# A nanobody against the helical face of a cyanobacterial ferredoxin

An arginine, long and positively charged, projected from one of the helices at this site, among leucines and glutamates. The target was a ferredoxin from Cyanophyceae, and the binder was a 118-residue nanobody, numbered sequentially along its chain. Every structure and outcome here was computed, and no affinity was measured.

Target sequence: MSEVSRLQETVNNLALQKIQRHIFLCADQTKPKCCSHEAGVESWNYLKRRLSELKLDQPNSDPSCLVFRTKANCLRVCCSGPILLIYPEGVWYQKATPEVIERIIQEHLLNNCLVEEYLFLHRCLPNSELQTDQVP

Starting nanobody: QVQLQESGGGLVQAGGSLRLSCAASGTIDDNYDGGWYRQAPGKEREFVATIISSGFKTYADSVKGRFTISRDNAKNTVYLQMNSLKPEDTAVYYCAVTLLSRGRKTYWGQGTQVTVSS

Modelled complex:
């Protein structure tokens, strides 16, 4: 199996072209500036478990709800953590403890409502000027 | 199939208490999330509280310290104890149950009215 075939199989298995939302959480940091290392790990484990329990991270469930997640060493916001960022909306949440993450799941992910109490920035990124050729 | 029956709503004076119940019937196991939402006239529905299958509880900031969510797995019932009620708590309260063992299917109750007079 070629390296290209393995990449394509991975893309298909994760359904990367169908992702509706991508969550980035500042966790497991080398330097715990936004929050303690323990707090970041706790929030990451909660997010991972809950998305799995709700099948929001599974490509074969409801593709209109598919959510991808990434643990980020640093999001450069060095206060009021854990910091949680959601694209494509460009929504930044502070103090993303397990309790706040559950509200984000219930209100934002499942019901398309912002969790205003913990929102500190809402910035949808501008469109790219790159060519629209198909990505392999 | 799961049906949800809410009860316990009514009229109460400010400072009073009510306990809402949401009884689930039909084919159900203990692997579910329970929750309460509310909607005041002319407003969007808002989150109140959840209790997930592991027992972890989450509350909206506006009700924290006054409301307590709980569940009784033997009766497949989710409760919301509402203390120190305020006129702004006036709303229709909806129960929601999400079954985790059946591909994340969410069931909603028909709602129960809570009215808090000053």
């Amino acid at each position: 199996m070629s390296e290209v075939s393995r990449l394509q199989e991975t893309v298909n298995n994760l359904a990367l072209q169908k992702i509706q939302r991508h969550i980035f959480l500042c966790a497991d940091q080398t330097k715990p500036k936004c929050c303690s290392h323990e707090a970041g790990v706790e929030s990451w484990n909660y997010l991972k478990r809950r998305l799995s329990e709700l099948k929001l991270d599974q490509p074969n469930s409801d593709p209109s709800c598919l959510v991808f997640r990434t643990k980020a060493n640093c999001l450069r916001v060095c206060c009021s953590g854990p910091i949680l960022l959601i694209y494509p909306e460009g929504v930044w949440y502070q103090k993303a403890t397990p309790e706040v993450i559950e509200r984000i799941i219930q209100e934002h992910l499942l019901n398309n409502c912002l969790v205003e109490e913990y929102l500190f920035l809402h910035r949808c990124l501008p469109n790219s000027e790159l060519q629209t050729d198909q990505v392999p | 199939q799961v049906q949800l029956q809410e009860s316990g709503g009514g009229l109460v004076q400010a400072g009073g208490s009510l306990r809402l119940s949401c009884a689930a019937s039909g084919t159900i196991d203990d692997n579910y999330d329970g929750g309460w939402y509310r909607q005041a006239p002319g407003k969007e529905r808002e989150f109140v509280a959840t209790i997930i299958s592991s027992g972890f509880k989450t509350y909206a900031d506006s009700v924290k310290g006054r409301f307590t969510i709980s569940r009784d797995n033997a009766k497949n019932t989710v409760y919301l104890q509402m203390n120190s009620l305020k006129p702004e708590d006036t709303a229709v309260y909806y129960c929601a149950v999400t079954l985790l063992s059946r591909g994340r299917k969410t069931y909603w109750g028909q709602g129960t009215q809570v009215t808090v007079s000053s």

In the starting model, that arginine, the target's Arg50, formed a salt bridge with Asp33 of the nanobody's CDR1. CDR2 and the framework lay along the target's helices, while CDR3 reached its Glu53, Leu54 and Leu56. Each candidate carried one swap in the nanobody and was compared with the baseline, the best design so far.

## CDR2 at Arg50, CDR3 at Leu54

I52W was predicted to impair binding severely. In CDR2, Ile52 had rested against the target's Arg50, but the tryptophan candidate could not be placed reliably. Its indole ring may have been too bulky for that space.

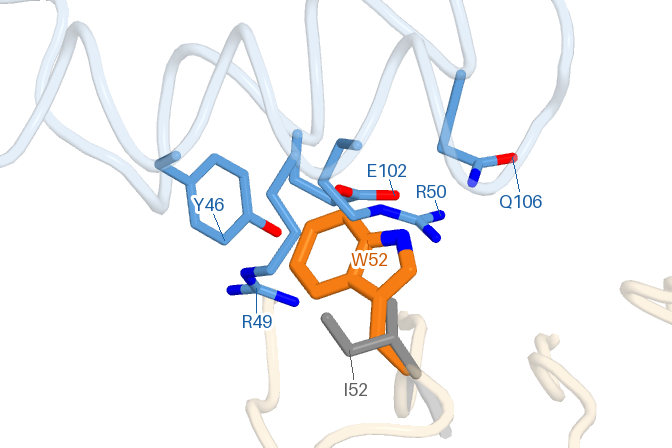
I52W laid onto the baseline pose near the target's Tyr46, Arg50 and Glu102, with the old side chain gray, the new one orange and target residues blue. These views use one predicted model apiece and draw its polar contacts as dashes; the text goes by what most predictions agree on, which may be fewer bonds.

With R104K, predicted affinity was far lower. Arg104 in CDR3 had hydrogen-bonded to the backbone of the target's Leu54 and leaned against Leu54 and Leu56. Lysine kept the charge yet gave no dependable complex, suggesting that arginine's reach or flat guanidinium group mattered.

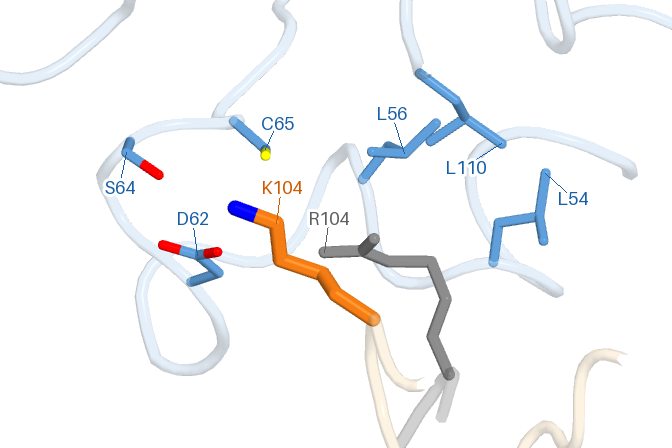
R104K overlaid on the baseline pose, beside the target's Leu54, Leu56 and Cys65.

T98I was predicted to improve binding and entered the baseline. Thr98 in CDR3 had only grazed the target's Leu54, whereas isoleucine settled against it, plausibly a better match for a nonpolar neighbor. The nanobody's Ile52 also gained contact with Glu102, and its Arg104 with Cys65. Its Thr50 left Gln106, and Arg104 lost the hydrogen bond to Leu54.

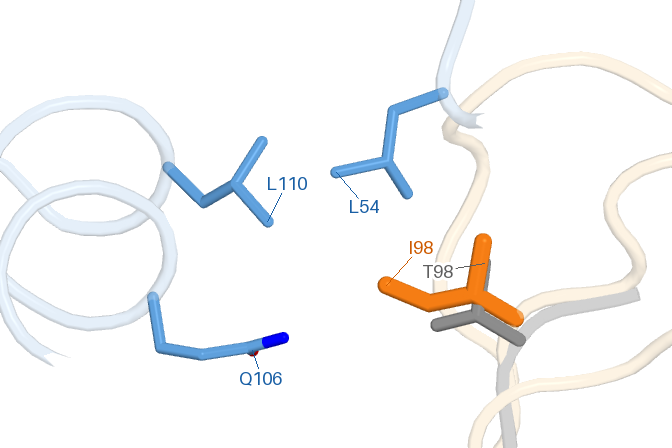
T98I with the target's Leu54, Gln106 and Leu110.

## The surface from Arg50 to Leu54

D33N lowered predicted affinity sharply. The nanobody's Asp33 had paired with the target's Arg50, while also lying near the like-charged Glu102. Asparagine offered a similar shape without the charge, and the binding geometry became uncertain. The salt bridge apparently outweighed any repulsion.

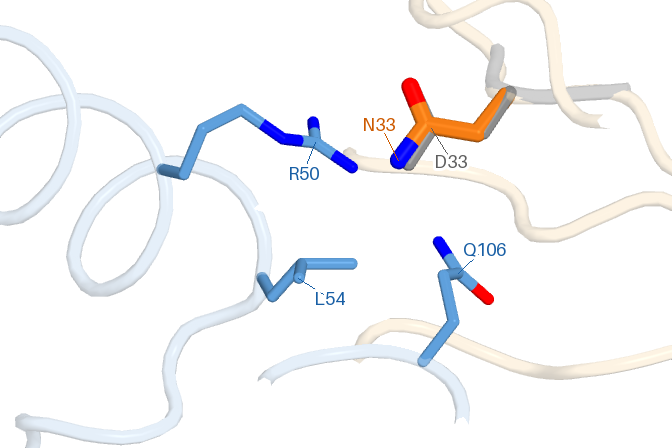
D33N superimposed on the baseline pose, near the target's Arg50 and Gln106.

L100A was predicted to impair binding greatly. Leu100 in CDR3 had lain across the target's Glu53 and Leu54. With alanine, no trustworthy pose emerged, perhaps because a methyl group covered too little of that surface.

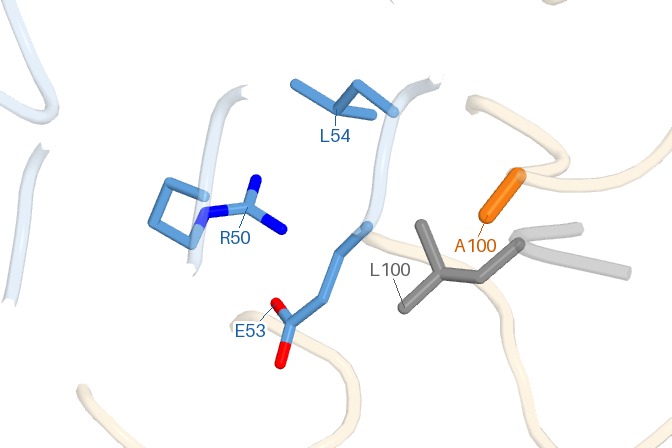
L100A beside the target's Arg50, Glu53 and Leu54.

For I52S, predicted affinity was lower. The nanobody's Ile52 had by now been touching the target's Tyr46, Arg50 and Glu102, while serine only brushed Arg50. Nearby, the nanobody's Phe56 lost contact with Pro98. Its Thr50 returned to Gln106, and CDR3 gained hydrogen bonds to Leu54 and Lys55, but these apparently did not make up for the missing hydrocarbon surface.

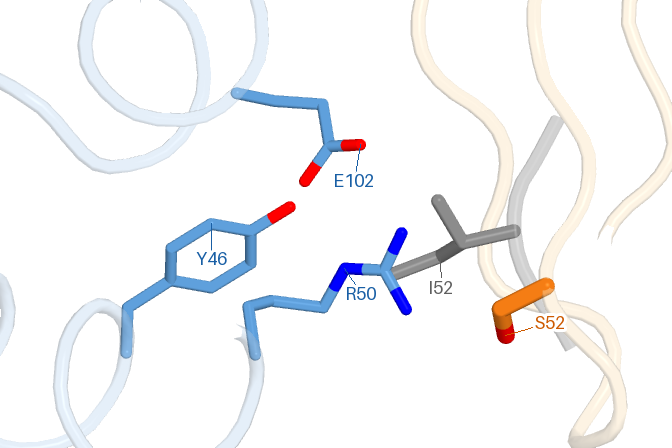
I52S among the target's Tyr46, Arg50 and Glu102.

D33G brought a large fall in predicted affinity. Glycine removed the side chain that had bridged to the target's Arg50, and the complex could not be modelled with confidence. Extra flexibility in CDR1 may have added to the cost.

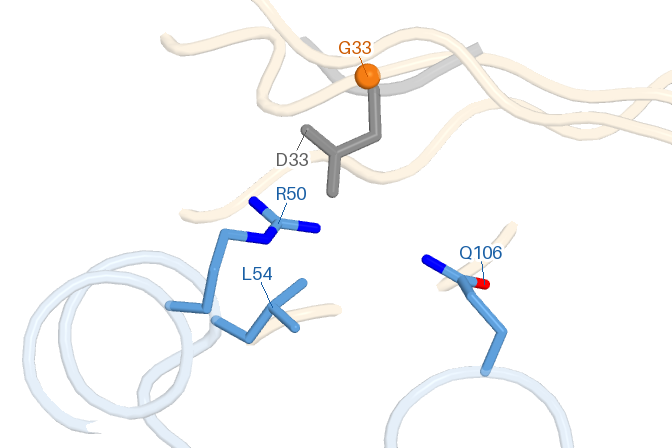
D33G placed on the baseline pose, with the target's Arg50, Leu54 and Gln106.

D33L was predicted to impair binding badly. Leucine put a nonpolar group where the carboxylate had met the target's Arg50, and the placement was unreliable. Hydrophobic bulk seemed no substitute for an opposite charge.

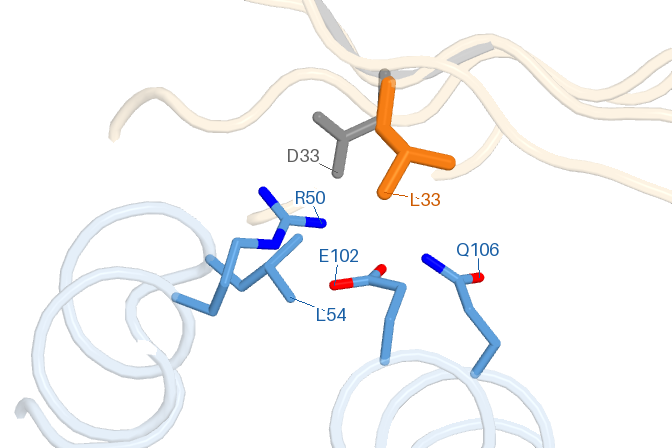
D33L overlaid on the baseline pose, near the target's Arg50, Leu54 and Glu102.

L100F gave lower predicted affinity. Phenylalanine touched the target's Glu53 and Leu54 just as leucine had, and the nanobody's Arg104 regained its hydrogen bond to Leu54. The contacts did not explain the decline.

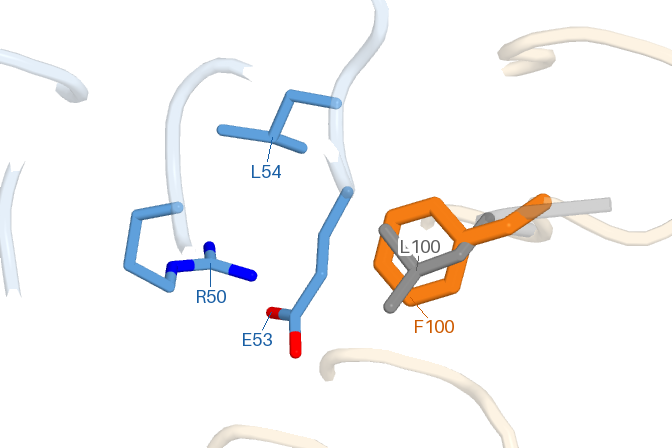
L100F next to the target's Glu53 and Leu54.

Predicted affinity dropped steeply with D33T. Threonine's short, neutral side chain could not reproduce the salt bridge to the target's Arg50, and no reliable pose was found. Every replacement for Asp33 had removed the negative charge, the likeliest common cause.

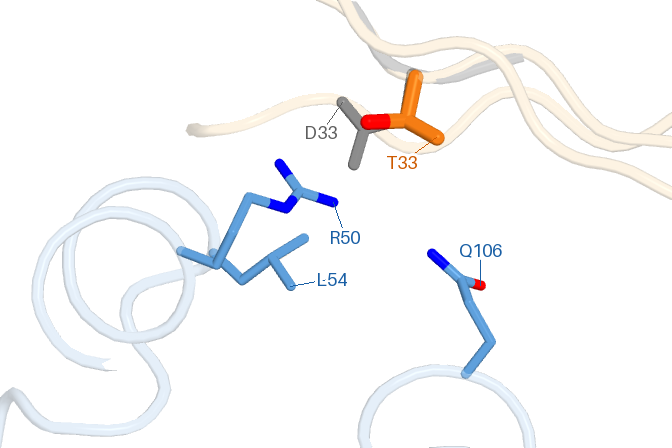
D33T laid onto the baseline pose, beside the target's Arg50 and Gln106.

L100I was predicted to impair binding heavily. Leucine's fit against the target's Glu53 and Leu54 gave way to an uncertain complex, although isoleucine is the same size and merely branches closer to the backbone. Taken with alanine and phenylalanine, this suggested a need for a particular shape.

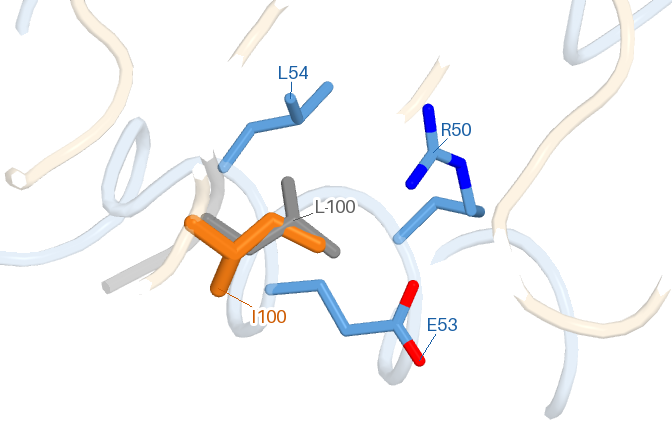
L100I with the target's Arg50, Glu53 and Leu54.

With I52L, predicted affinity was much lower. The nanobody's Ile52 had fitted against the target's Tyr46, Arg50 and Glu102, but its isomer yielded no dependable placement. Larger, smaller and equal-sized replacements had all fared worse, so both volume and branching probably mattered. The baseline still carried only T98I.

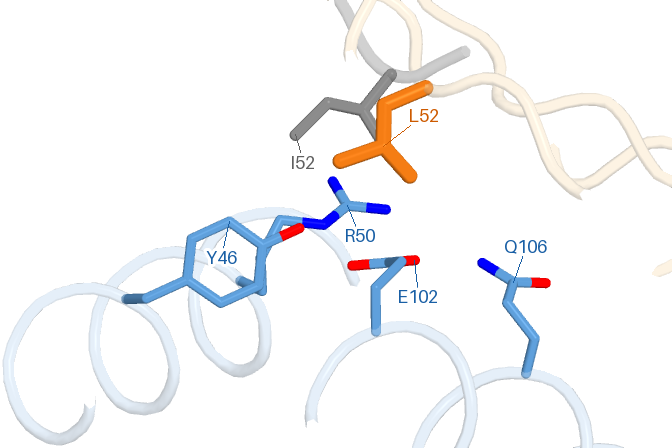
I52L superimposed on the baseline pose, among the target's Tyr46, Arg50 and Glu102.

## CDR3 beside Lys55

G103R was predicted to improve binding and joined T98I in the baseline. Gly103 in CDR3 had made only faint contact with the target's Leu54 and Lys55, and the new arginine merely skimmed Lys55. The nanobody's Arg104 recovered its hydrogen bond to the Leu54 backbone while leaving Leu56 and Cys65, and its Ile52 drew away from Tyr46. Direct contacts did not account for the gain, which may have come from a change in loop conformation.

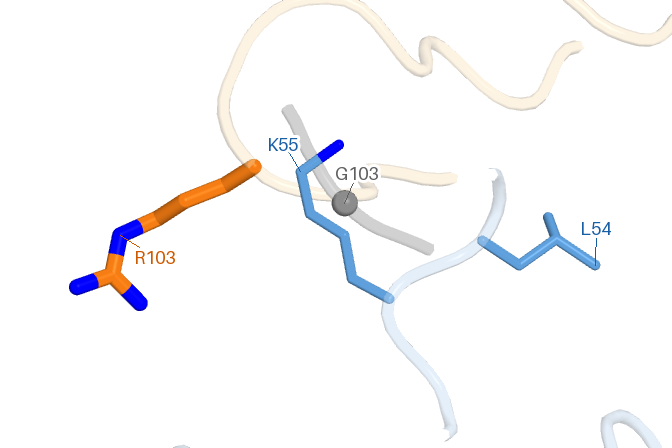
G103R near the target's Leu54 and Lys55.

## The Glu99 helix and the Leu54 patch

Predicted affinity was higher with T58A, which was carried forward. Thr58 in CDR2 had touched the target's Glu99, Glu102 and Arg103, and alanine kept only Glu102. However, the backbone of the nanobody's Tyr59 gained a hydrogen bond to Glu99. The smaller side chain may have let the strand settle more favorably against the helix.

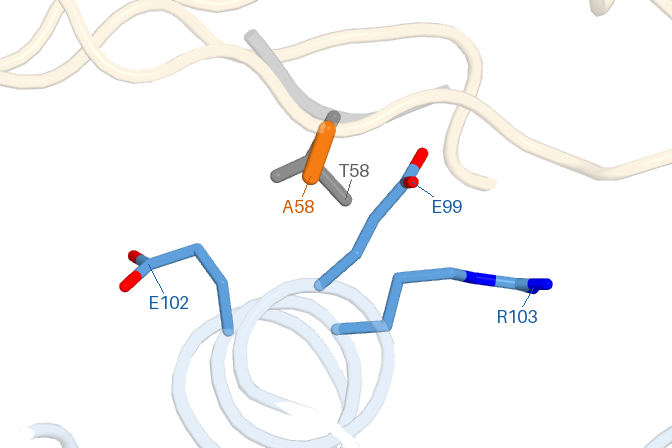
T58A facing the target's Glu99, Glu102 and Arg103.

R104I was predicted to impair binding. In this baseline, the nanobody's Arg104 had hydrogen-bonded to the target's Leu54 backbone and touched Leu54 and Leu110. Isoleucine met Leu54 and Lys55, and the nanobody's Leu100 picked up Glu53, but the hydrogen bond and the Leu110 contact were gone. Since lysine had also fallen short, neither charge nor nonpolar contact alone seemed to replace arginine.

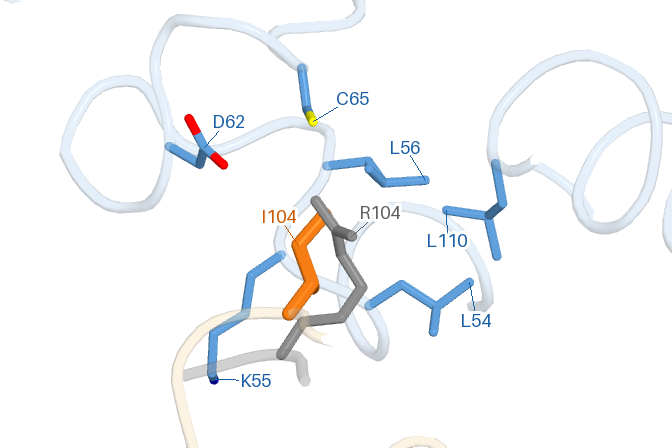
R104I with the target's Leu54, Lys55 and Leu110.

A58R left predicted affinity far lower. The nanobody's Ala58 had sat against the target's Glu102, and with arginine the pose became unreliable despite the nearby glutamates. Crowding, possibly with repulsion from the target's Arg103, would fit the earlier preference for alanine over threonine.

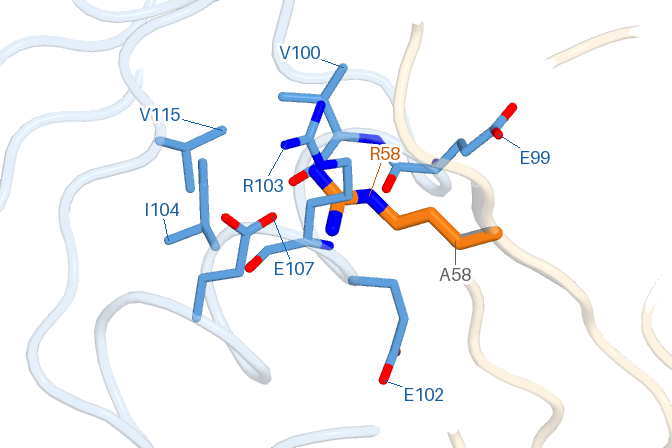
A58R overlaid on the baseline pose, near the target's Glu99, Glu102 and Arg103.

## The resulting complex

The best design combined T58A+T98I+G103R. Its predicted affinity was far higher than that of the starting nanobody, and its interface was modelled with confidence.

Final nanobody: QVQLQESGGGLVQAGGSLRLSCAASGTIDDNYDGGWYRQAPGKEREFVATIISSGFKAYADSVKGRFTISRDNAKNTVYLQMNSLKPEDTAVYYCAVILLSRRRKTYWGQGTQVTVSS

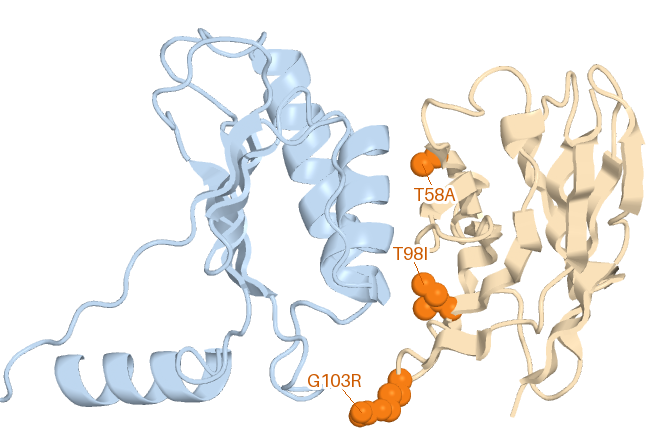
The final complex, with the target pale blue, the nanobody pale orange and the side chains changed by T58A+T98I+G103R as orange spheres.

## What this target wants from a binder

Around the target's Arg50, the predictions favored a negatively charged Asp33 on the nanobody, with the branched hydrocarbon of Ile52 alongside. Around the target's Leu54, they favored nonpolar contact from Ile98 and Leu100, together with Arg104, which could both touch Leu54 and hydrogen-bond to its backbone. Arginine was also preferred to glycine at nanobody position 103, for reasons that remained unclear. Facing the target's Glu99 and Glu102, position 58 did best with a small alanine.

Other parts of the modelled interface were never varied. The nanobody's Phe47 covered the target's Arg103, Gln106 and Glu107, and its Phe56 covered Tyr46, Pro98 and Glu99. Its Lys64 formed a salt bridge with Glu99, while its Tyr37 and Asp61 hydrogen-bonded to Asn111 and Tyr118, respectively.

The predictions argued against neutralizing the nanobody's Asp33, putting a long side chain at position 58, or changing the size of Ile52 or Leu100. They also warned against assuming that similar residues were interchangeable: I52L, L100I and R104K each carried a large predicted cost.